The target, a PaaI family thioesterase from Bacillales: MLYQDAQRTDMLRKKALLNELYDNIERCSIEELELLKHLTNSLNKTRGSGFHFLGHSLGIEWVAENEAVMHLGLHNENRYGHAQGGALYTLADVTIAKQIIDKLPDDKNVYTLEMKMNYFKPGHGGQLHAKSSILHWGRKTVVGECDILDESEELVAKAIGTFYVARKRV

The starting binder, a nanobody (VHH) of 113 residues: QVQLQESGGGLVQPGGSLRLSCAASGTGKDLYSMGWYRQAPGKERELVASITNSGTTYYAESVEGRFTISRDNVKNTLYLQMNSLKPEDTAMYYCRDLYRSSWGQGTQVTVSS

The two are predicted to dock like this:
Amino acid sequence: MLYQDAQRTDMLRKKALLNELYDNIERCSIEELELLKHLTNSLNKTRGSGFHFLGHSLGIEWVAENEAVMHLGLHNENRYGHAQGGALYTLADVTIAKQIIDKLPDDKNVYTLEMKMNYFKPGHGGQLHAKSSILHWGRKTVVGECDILDESEELVAKAIGTFYVARKRV
Amino acid sequence: QVQLQESGGGLVQPGGSLRLSCAASGTGKDLYSMGWYRQAPGKERELVASITNSGTTYYAESVEGRFTISRDNVKNTLYLQMNSLKPEDTAMYYCRDLYRSSWGQGTQVTVSS
């Protein structure tokens, strides 16, 4: 009895959510539907990878241990068609963190303590390229930097940050 | 858990060619950013080439122009075409999913006369 009631409640809640989503989706333009398609693809990638939904939804892809690209589009541009400043911040943050975590034992993780970014010019075009480097590897902290370049290899932004290395929680 | 299996290594003369394959199987076998690494005796593993899900490629300077990475997303297979092979290309070659900790077992490439 209680199991049947719980399953029925979950089914009804799912159906209500699907109906709400369907109504909203039917009102979308083709451009908005392409954005939603990108977001659902990002959710699927999150289920199948060790990278978080925010990174996938921003269009970030790993190229090497210290390099990533970010594809620009409606998902990460401001209303002037330039890469949003917070998206650039995220690109730098995850690129440095990836370089650190790849050098750590499996029982360690990395956390951002602080990061500063300077923006030199608008980010636009097809994609941006992030390149990170480690400046100092301390006992519990790591200092890293990241250059973000456009397709002409010109500097768009530069970050420097301090990261904390700690044991993974159970 | 994705399982990666390399193949296509062997003994080849300088100037020769080989094509390496990396087949993915198991749960979550979709490939994301994939890379080929190599390790020569007494050296650390180094990234040789990589390719993103969307097709952006990267090559180490030592192999650019000679090696070509490609992928078949239907077969979930990664390839490395190695042309104009040199003795310094002798190494164990591994494929890896850059989003996961997965490594293949490796395939030996030996370039000697």

The site centered on a target strand running from E61 through W62 and V63 to A64. Around it lay target strand residues E67, V69, H71 and Q127, loop residues G48 to F51 and E65, and helix residues K45, H56, K98 and D102. Numbering runs sequentially along each chain and follows no antibody scheme. Every structure and binding outcome here was predicted by computation, and none was measured.

At the start, the nanobody's CDR1 and CDR2 lay along the central strand, while CDR3 reached toward target W62 and the G48 loop. Binder Y37, in the framework, hydrogen bonded to target E65, and binder R96 formed a salt bridge with it. Each step mutated the binder and was compared with the parent, meaning the best design up to that point.

Step 1 was Y99D in CDR3. The tyrosine had packed against target S49, F51, H56 and W62 and hydrogen bonded to the W62 backbone. The mutant was more likely to bind, by the model, and became the parent. Aspartate kept only the packing on S49, so the contacts do not explain the gain. The ring may have fitted with some strain, a reminder that touching more of the target need not help.

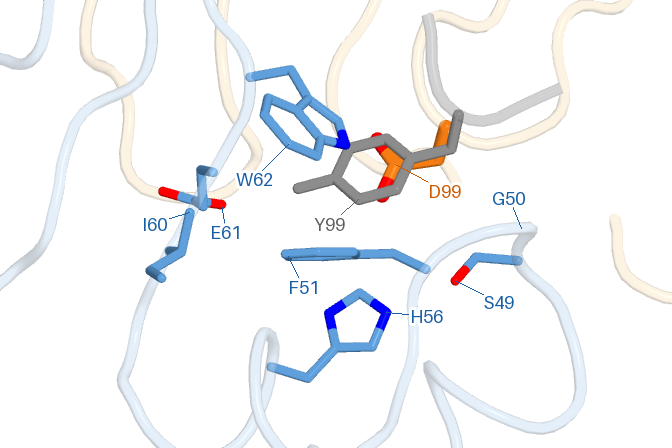
Y99D near target S49, F51, H56 and W62, with the old side chain in gray, the new one in orange and target residues in blue. Here and below, any dashes link polar atoms that lie close in one sampled model; the text goes by what most predictions agree on, which may be fewer bonds.

Step 2 changed the same position with D99H, replacing the aspartate that rested on target S49. Predicted affinity was lower, and D99 stayed. Histidine packed on target F51 and W62 and hydrogen bonded to W62. Both rings had now fared worse than aspartate, suggesting that this spot suited a smaller polar side chain.

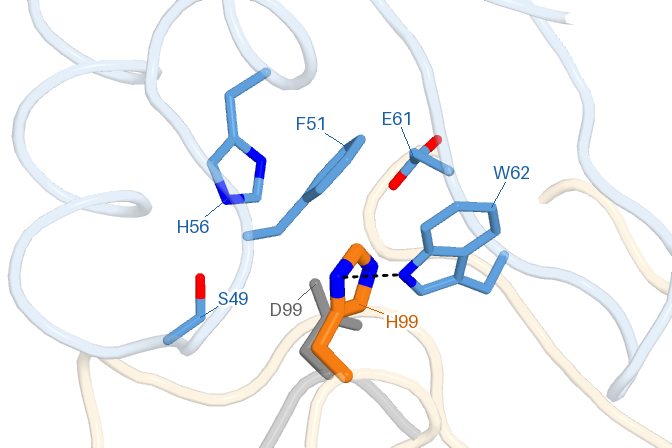
D99H beside target S49, F51, H56 and W62.

In step 3, L98S replaced a CDR3 leucine that packed on target W62 and V63 and hydrogen bonded through its backbone to target K98. The result was far inferior by the score. Serine kept the backbone bond and touched W62, but no longer reached V63, and binder Y37 and R96 lost their hold on target E65. The leucine probably supplied a hydrophobic anchor that a small hydroxyl side chain could not.

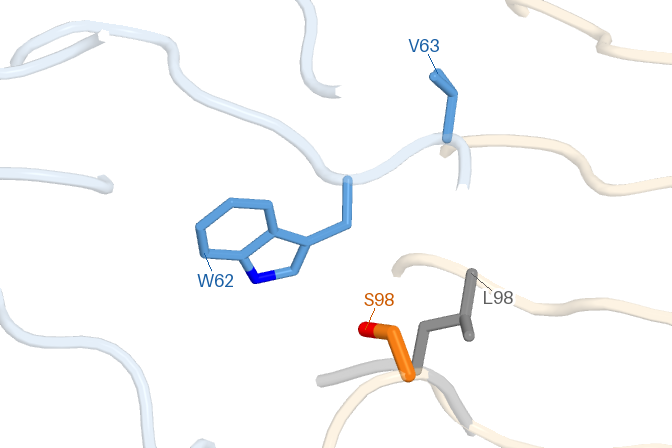
L98S with target W62 and V63.

Step 4 tried S50R in CDR2, where serine hydrogen bonded to the backbone of target V63. By the model, this design was much less likely to bind, and it could not be placed reliably on the target. A serine that reaches the target's main chain sits close to it, so there was probably no room for arginine.

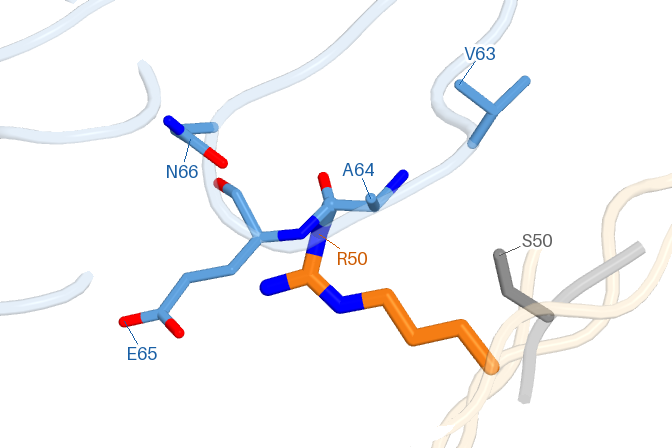
S50R and target V63, A64, E65 and N66.

Step 5 moved to CDR1 with S33Q. The serine packed on target W62 and hydrogen bonded to its backbone. Predicted affinity was about the same, so the parent was kept. Glutamine gave up that bond, made one to target E61, and packed on both E61 and W62, apparently an even exchange.

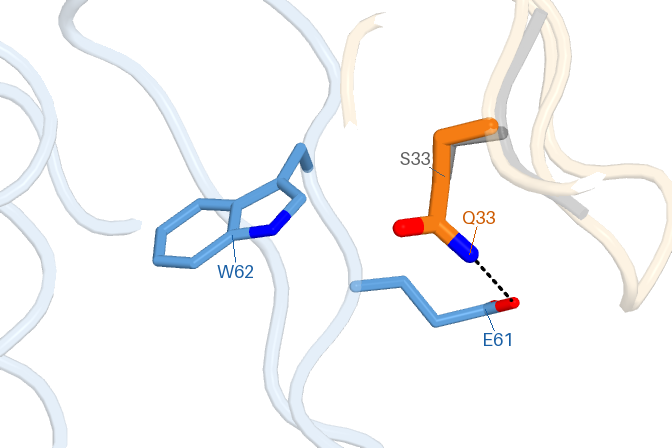
S33Q next to target E61 and W62.

Step 6, S101D, altered a CDR3 serine that only grazed target K98. The mutant was level with the parent by the score and was not adopted. Although an acid near a lysine might be expected to pair with it, the aspartate made no lasting contact with the target.

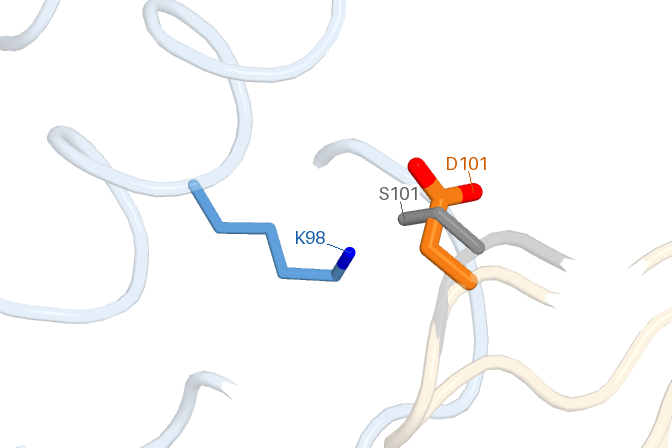
S101D and target K98.

Step 7 combined S54D and T56I in CDR2 with L98M in CDR3. Binder S54 hydrogen bonded to target E61 and H71, T56 hydrogen bonded to target Q127, and L98 packed on target W62 and V63. Together the mutations lowered predicted affinity. D54 lost the serine's bonds and put a negative charge near E61. I56, lacking a hydroxyl, merely brushed V69, H71 and Q127, while M98 kept its backbone bond and packed on W62 and A64 in place of V63. Charge repulsion and lost hydrogen bonds were plausible costs, but no single mutation could be blamed.

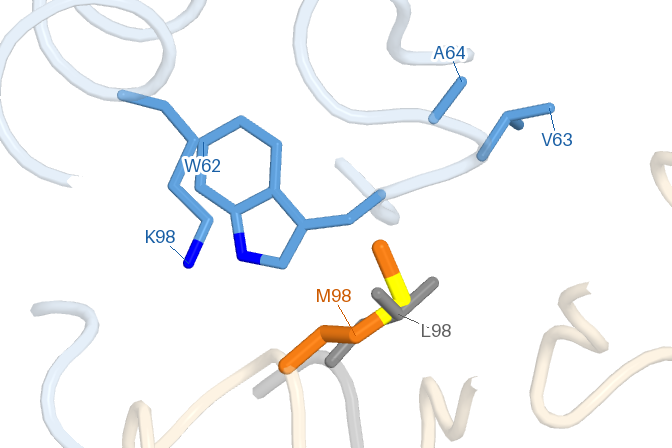
L98M among target W62, V63, A64 and K98.

Step 8 made S54T alone, at the serine bonded to target E61 and H71. By the model, the design was about as likely to bind as the parent, which was retained. Threonine preserved those bonds and added packing on E61. The hydroxyl seemed to be the useful part, with the extra methyl group making little difference.

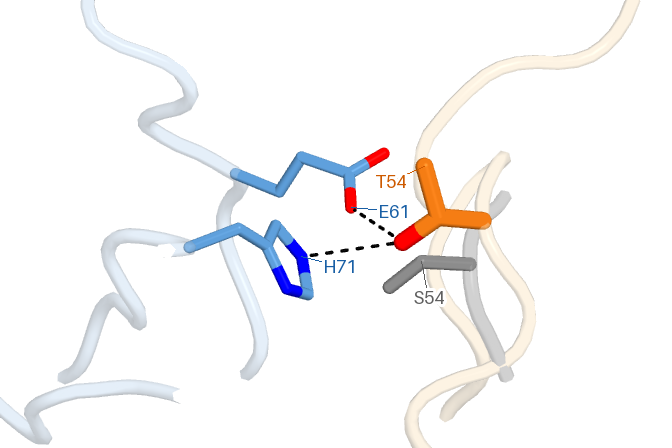
S54T with target E61 and H71.

Step 9 was T52H, at a CDR2 threonine that packed on target E61 and hydrogen bonded to it. Predicted affinity was much lower, and no dependable binding arrangement emerged. Histidine can also form hydrogen bonds, but its ring was probably too bulky for a position so near the strand.

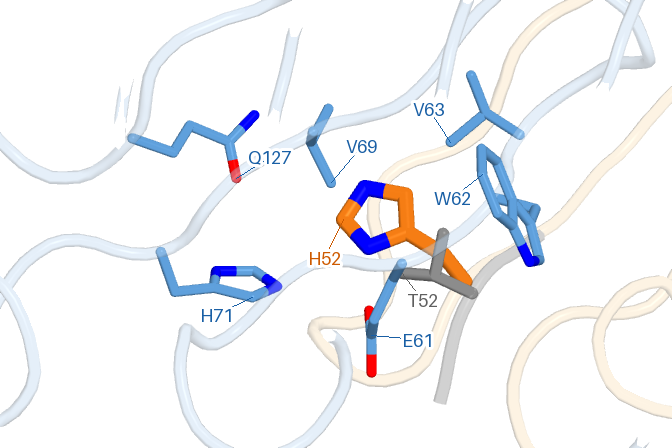
T52H near target E61, V63, V69 and H71.

In step 10, Y32D replaced a CDR1 tyrosine lying against target K45 and S49. The score showed no real change, and the tyrosine stayed. Aspartate made only glancing contact with target K45 and H56, and binder Y37 and R96 again let go of target E65. Since that loss came without a net penalty here, it may not have been the main problem in step 3.

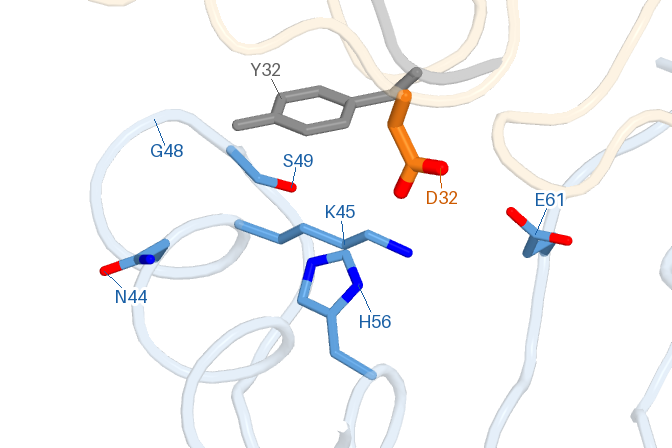
Y32D near target K45, S49 and H56.

Step 11 joined S54T, G55L and D99N. In the parent, S54 bonded to target E61 and H71, G55 in CDR2 had no stable target contact, and D99 packed on target S49. This design was less likely to bind, by the model. T54 kept its bonds and L55 stayed clear of the target. N99 still packed on S49 and added a hydrogen bond to target W62 and a backbone bond to target G50, while binder R96 lost its salt bridge with target E65. S54T had been neutral alone, which pointed to the other mutations or their combination. Glycine permits turns that leucine disfavors, so G55L may have strained the loop, though it was not tested separately.

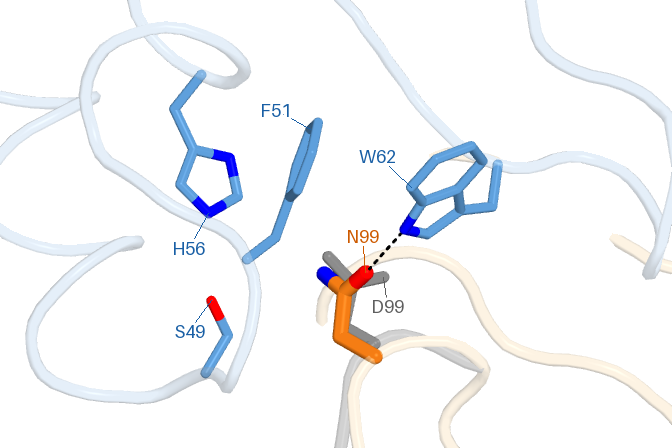
D99N beside target S49, F51, H56 and W62.

Step 12 mutated each CDR, with Y32L, N53W and R100Y. Binder Y32 packed on target K45 and S49, the N53 backbone bonded to target E61, and R100 bonded to the backbone of target G48. Predicted affinity held roughly steady, and the set was not carried forward. L32 still packed on K45, and W53 kept the backbone bond while packing on target N41 and K45. Y100 lay along target G48 to G50, bonding to the G48 and S49 backbones, and binder D99 gained a bond to target W62. These positions evidently had room for large side chains, but the added contact brought no net benefit.

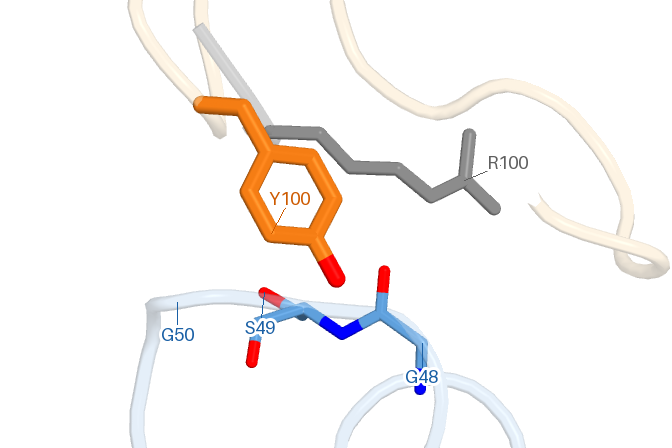
R100Y along target G48, S49 and G50.

Step 13, S50K, returned to the serine bonded to the backbone of target V63. The mutant was greatly inferior by the score, and its position on the target was uncertain. Lysine thus behaved like arginine, supporting the inference that a long, positive side chain could not be accommodated here.

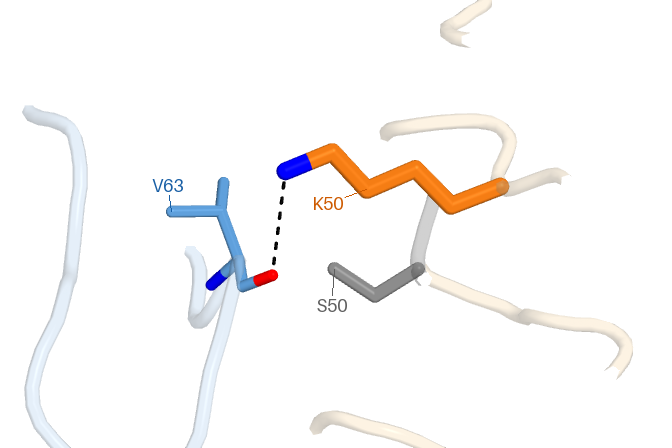
S50K and target V63.

Step 14 introduced S33R at the serine that packed on target W62 and bonded to its backbone. Predicted affinity fell sharply, and the model gave no trustworthy complex. Glutamine had been tolerated, so being larger than serine was not enough to explain this. Arginine's further length or its charge, possibly too near target K98, may have been responsible.

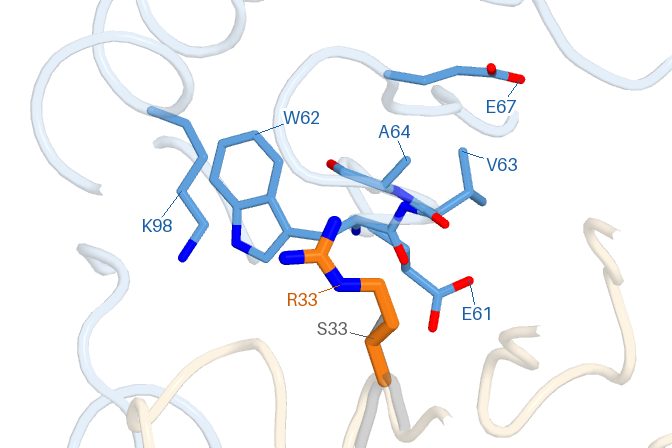
S33R overlaid on the parent's pose, with target E61, W62, V63 and K98.

Step 15 tested Y32E, again at the tyrosine against target K45 and S49. The design was neither more nor less likely to bind, by the model, and the parent stood. Glutamate packed on K45 without forming a salt bridge. Position 32 appeared indifferent to the side chains tried.

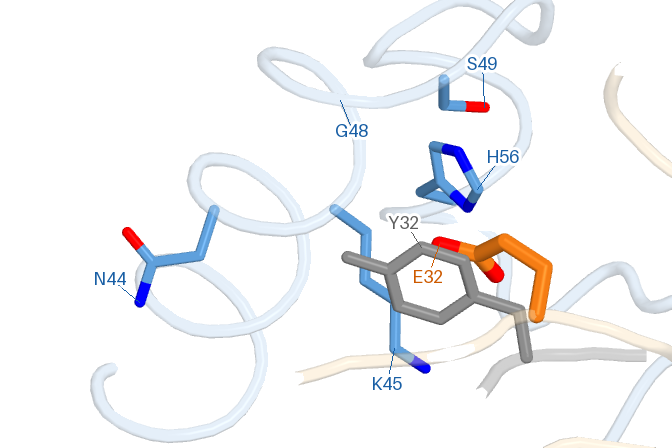
Y32E near target K45, S49 and H56.

Step 16 brought together S33W, T52Y and Y58V. Binder S33 bonded to the backbone of target W62, T52 bonded to target E61, and Y58 in CDR2 packed on target V63. Predicted affinity was far lower, with no reliable pose from which to read contacts. Crowding by the new rings at 33 and 52 would agree with S33R and T52H, but the individual effects could not be separated.

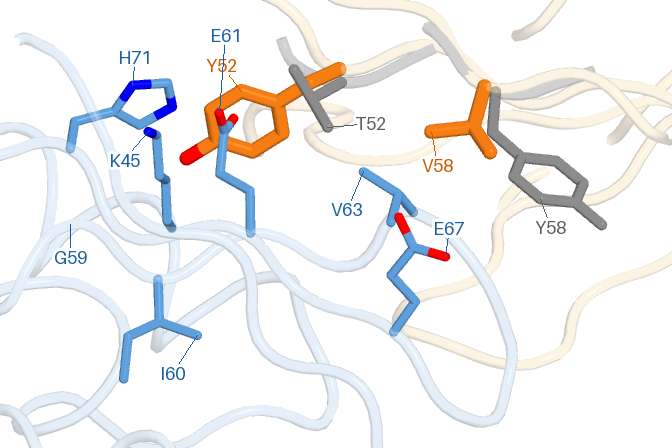
T52Y and Y58V overlaid on the parent's pose, with target E61, V63, E67 and H71.

Step 17 was Y58K, at the tyrosine packed on target V63. This design was superior by the score and became the parent. Lysine packed on target E67 and formed a salt bridge with it. Binder S50 now packed on V63, while framework L47 lost its contact with target A64. The charge pair was the likely benefit. Unlike position 50, position 58 seemed to offer a long basic side chain both space and an acidic partner.

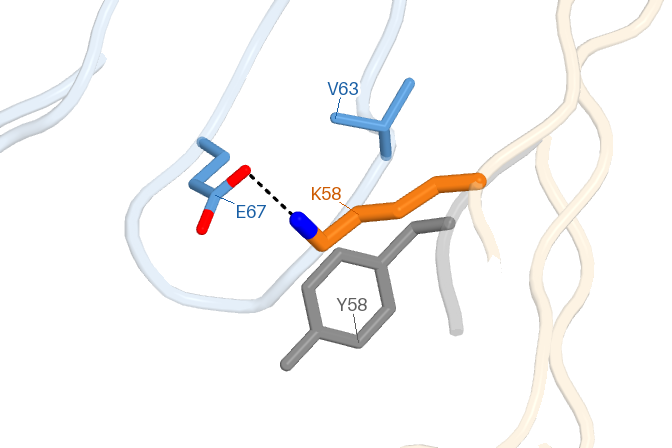
Y58K with target V63 and E67.

Step 18 combined G28N in CDR1 with N53E and D99N. In the new parent, G28 had no stable target contact, N53 hydrogen bonded to target K45 and through its backbone to target E61, and D99 packed on target W62. Predicted affinity was higher, and all three mutations were kept. N28 just brushed target G48. E53 formed a salt bridge with K45 and retained the backbone bond, although its charge sat near that of E61. N99 stayed on W62 and added a backbone bond to target K98. The salt bridge was a plausible contributor, but no mutation was isolated, and D99N had also been part of the inferior design in step 11.

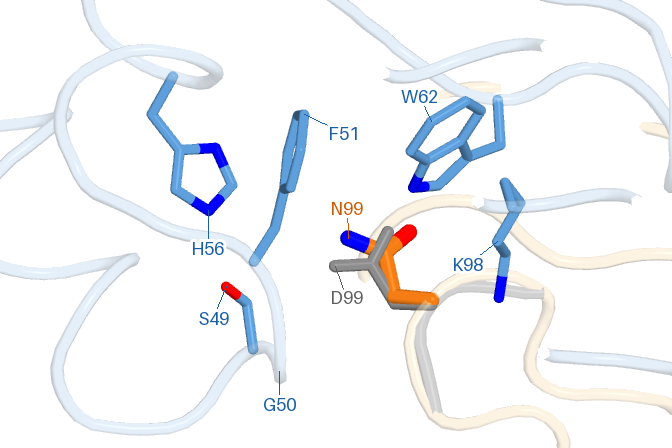
D99N near target F51, H56, W62 and K98.

The design from step 18 was the best overall, differing from the start by G28N, N53E, Y58K and Y99N: QVQLQESGGGLVQPGGSLRLSCAASGTNKDLYSMGWYRQAPGKERELVASITESGTTKYAESVEGRFTISRDNVKNTLYLQMNSLKPEDTAMYYCRDLNRSSWGQGTQVTVSS

By the model, it was far more likely to bind than the starting nanobody, and its interface was predicted with confidence. In that complex, binder R96 formed salt bridges with target E65 and D102, and binder S101 hydrogen bonded to target K98 and D102.

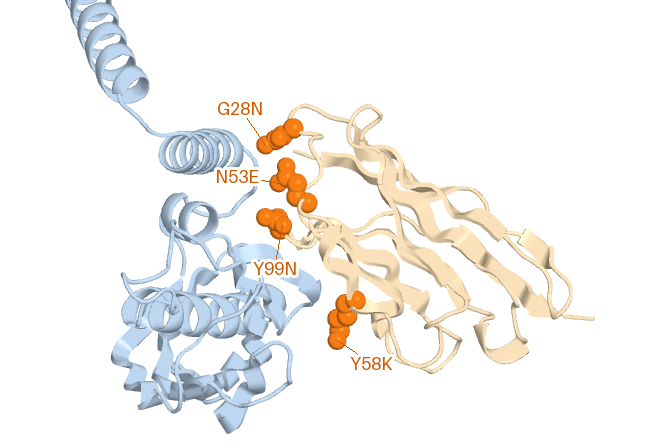
The whole final complex, with the target in pale blue, the binder in pale orange and side chains that differ from the start as orange spheres.

For this target, the predictions favored a close fit along the E61 to A64 strand, made by small hydroxyl side chains. Binder S33 and S50 bonded to the backbone of target W62 and V63, T52 to target E61, and serine or threonine at 54 to target E61 and H71. Glutamine was also tolerated at 33. In CDR3 they favored a hydrophobic leucine at 98, covering target W62 and V63, and a small polar aspartate or asparagine at 99. Around this core they favored complementary charges, most clearly binder K58 against target E67 and, less certainly, binder E53 against target K45.

The predictions disfavored arginine at binder position 33, long basic residues at 50, rings at 52 and 99, and shrinking 98 to serine. An acid at 54 and leucine at 55 were suspect, though seen only in combinations. Changes at 32 and 101 made little predicted difference, and an opposite charge placed nearby did not by itself produce a salt bridge.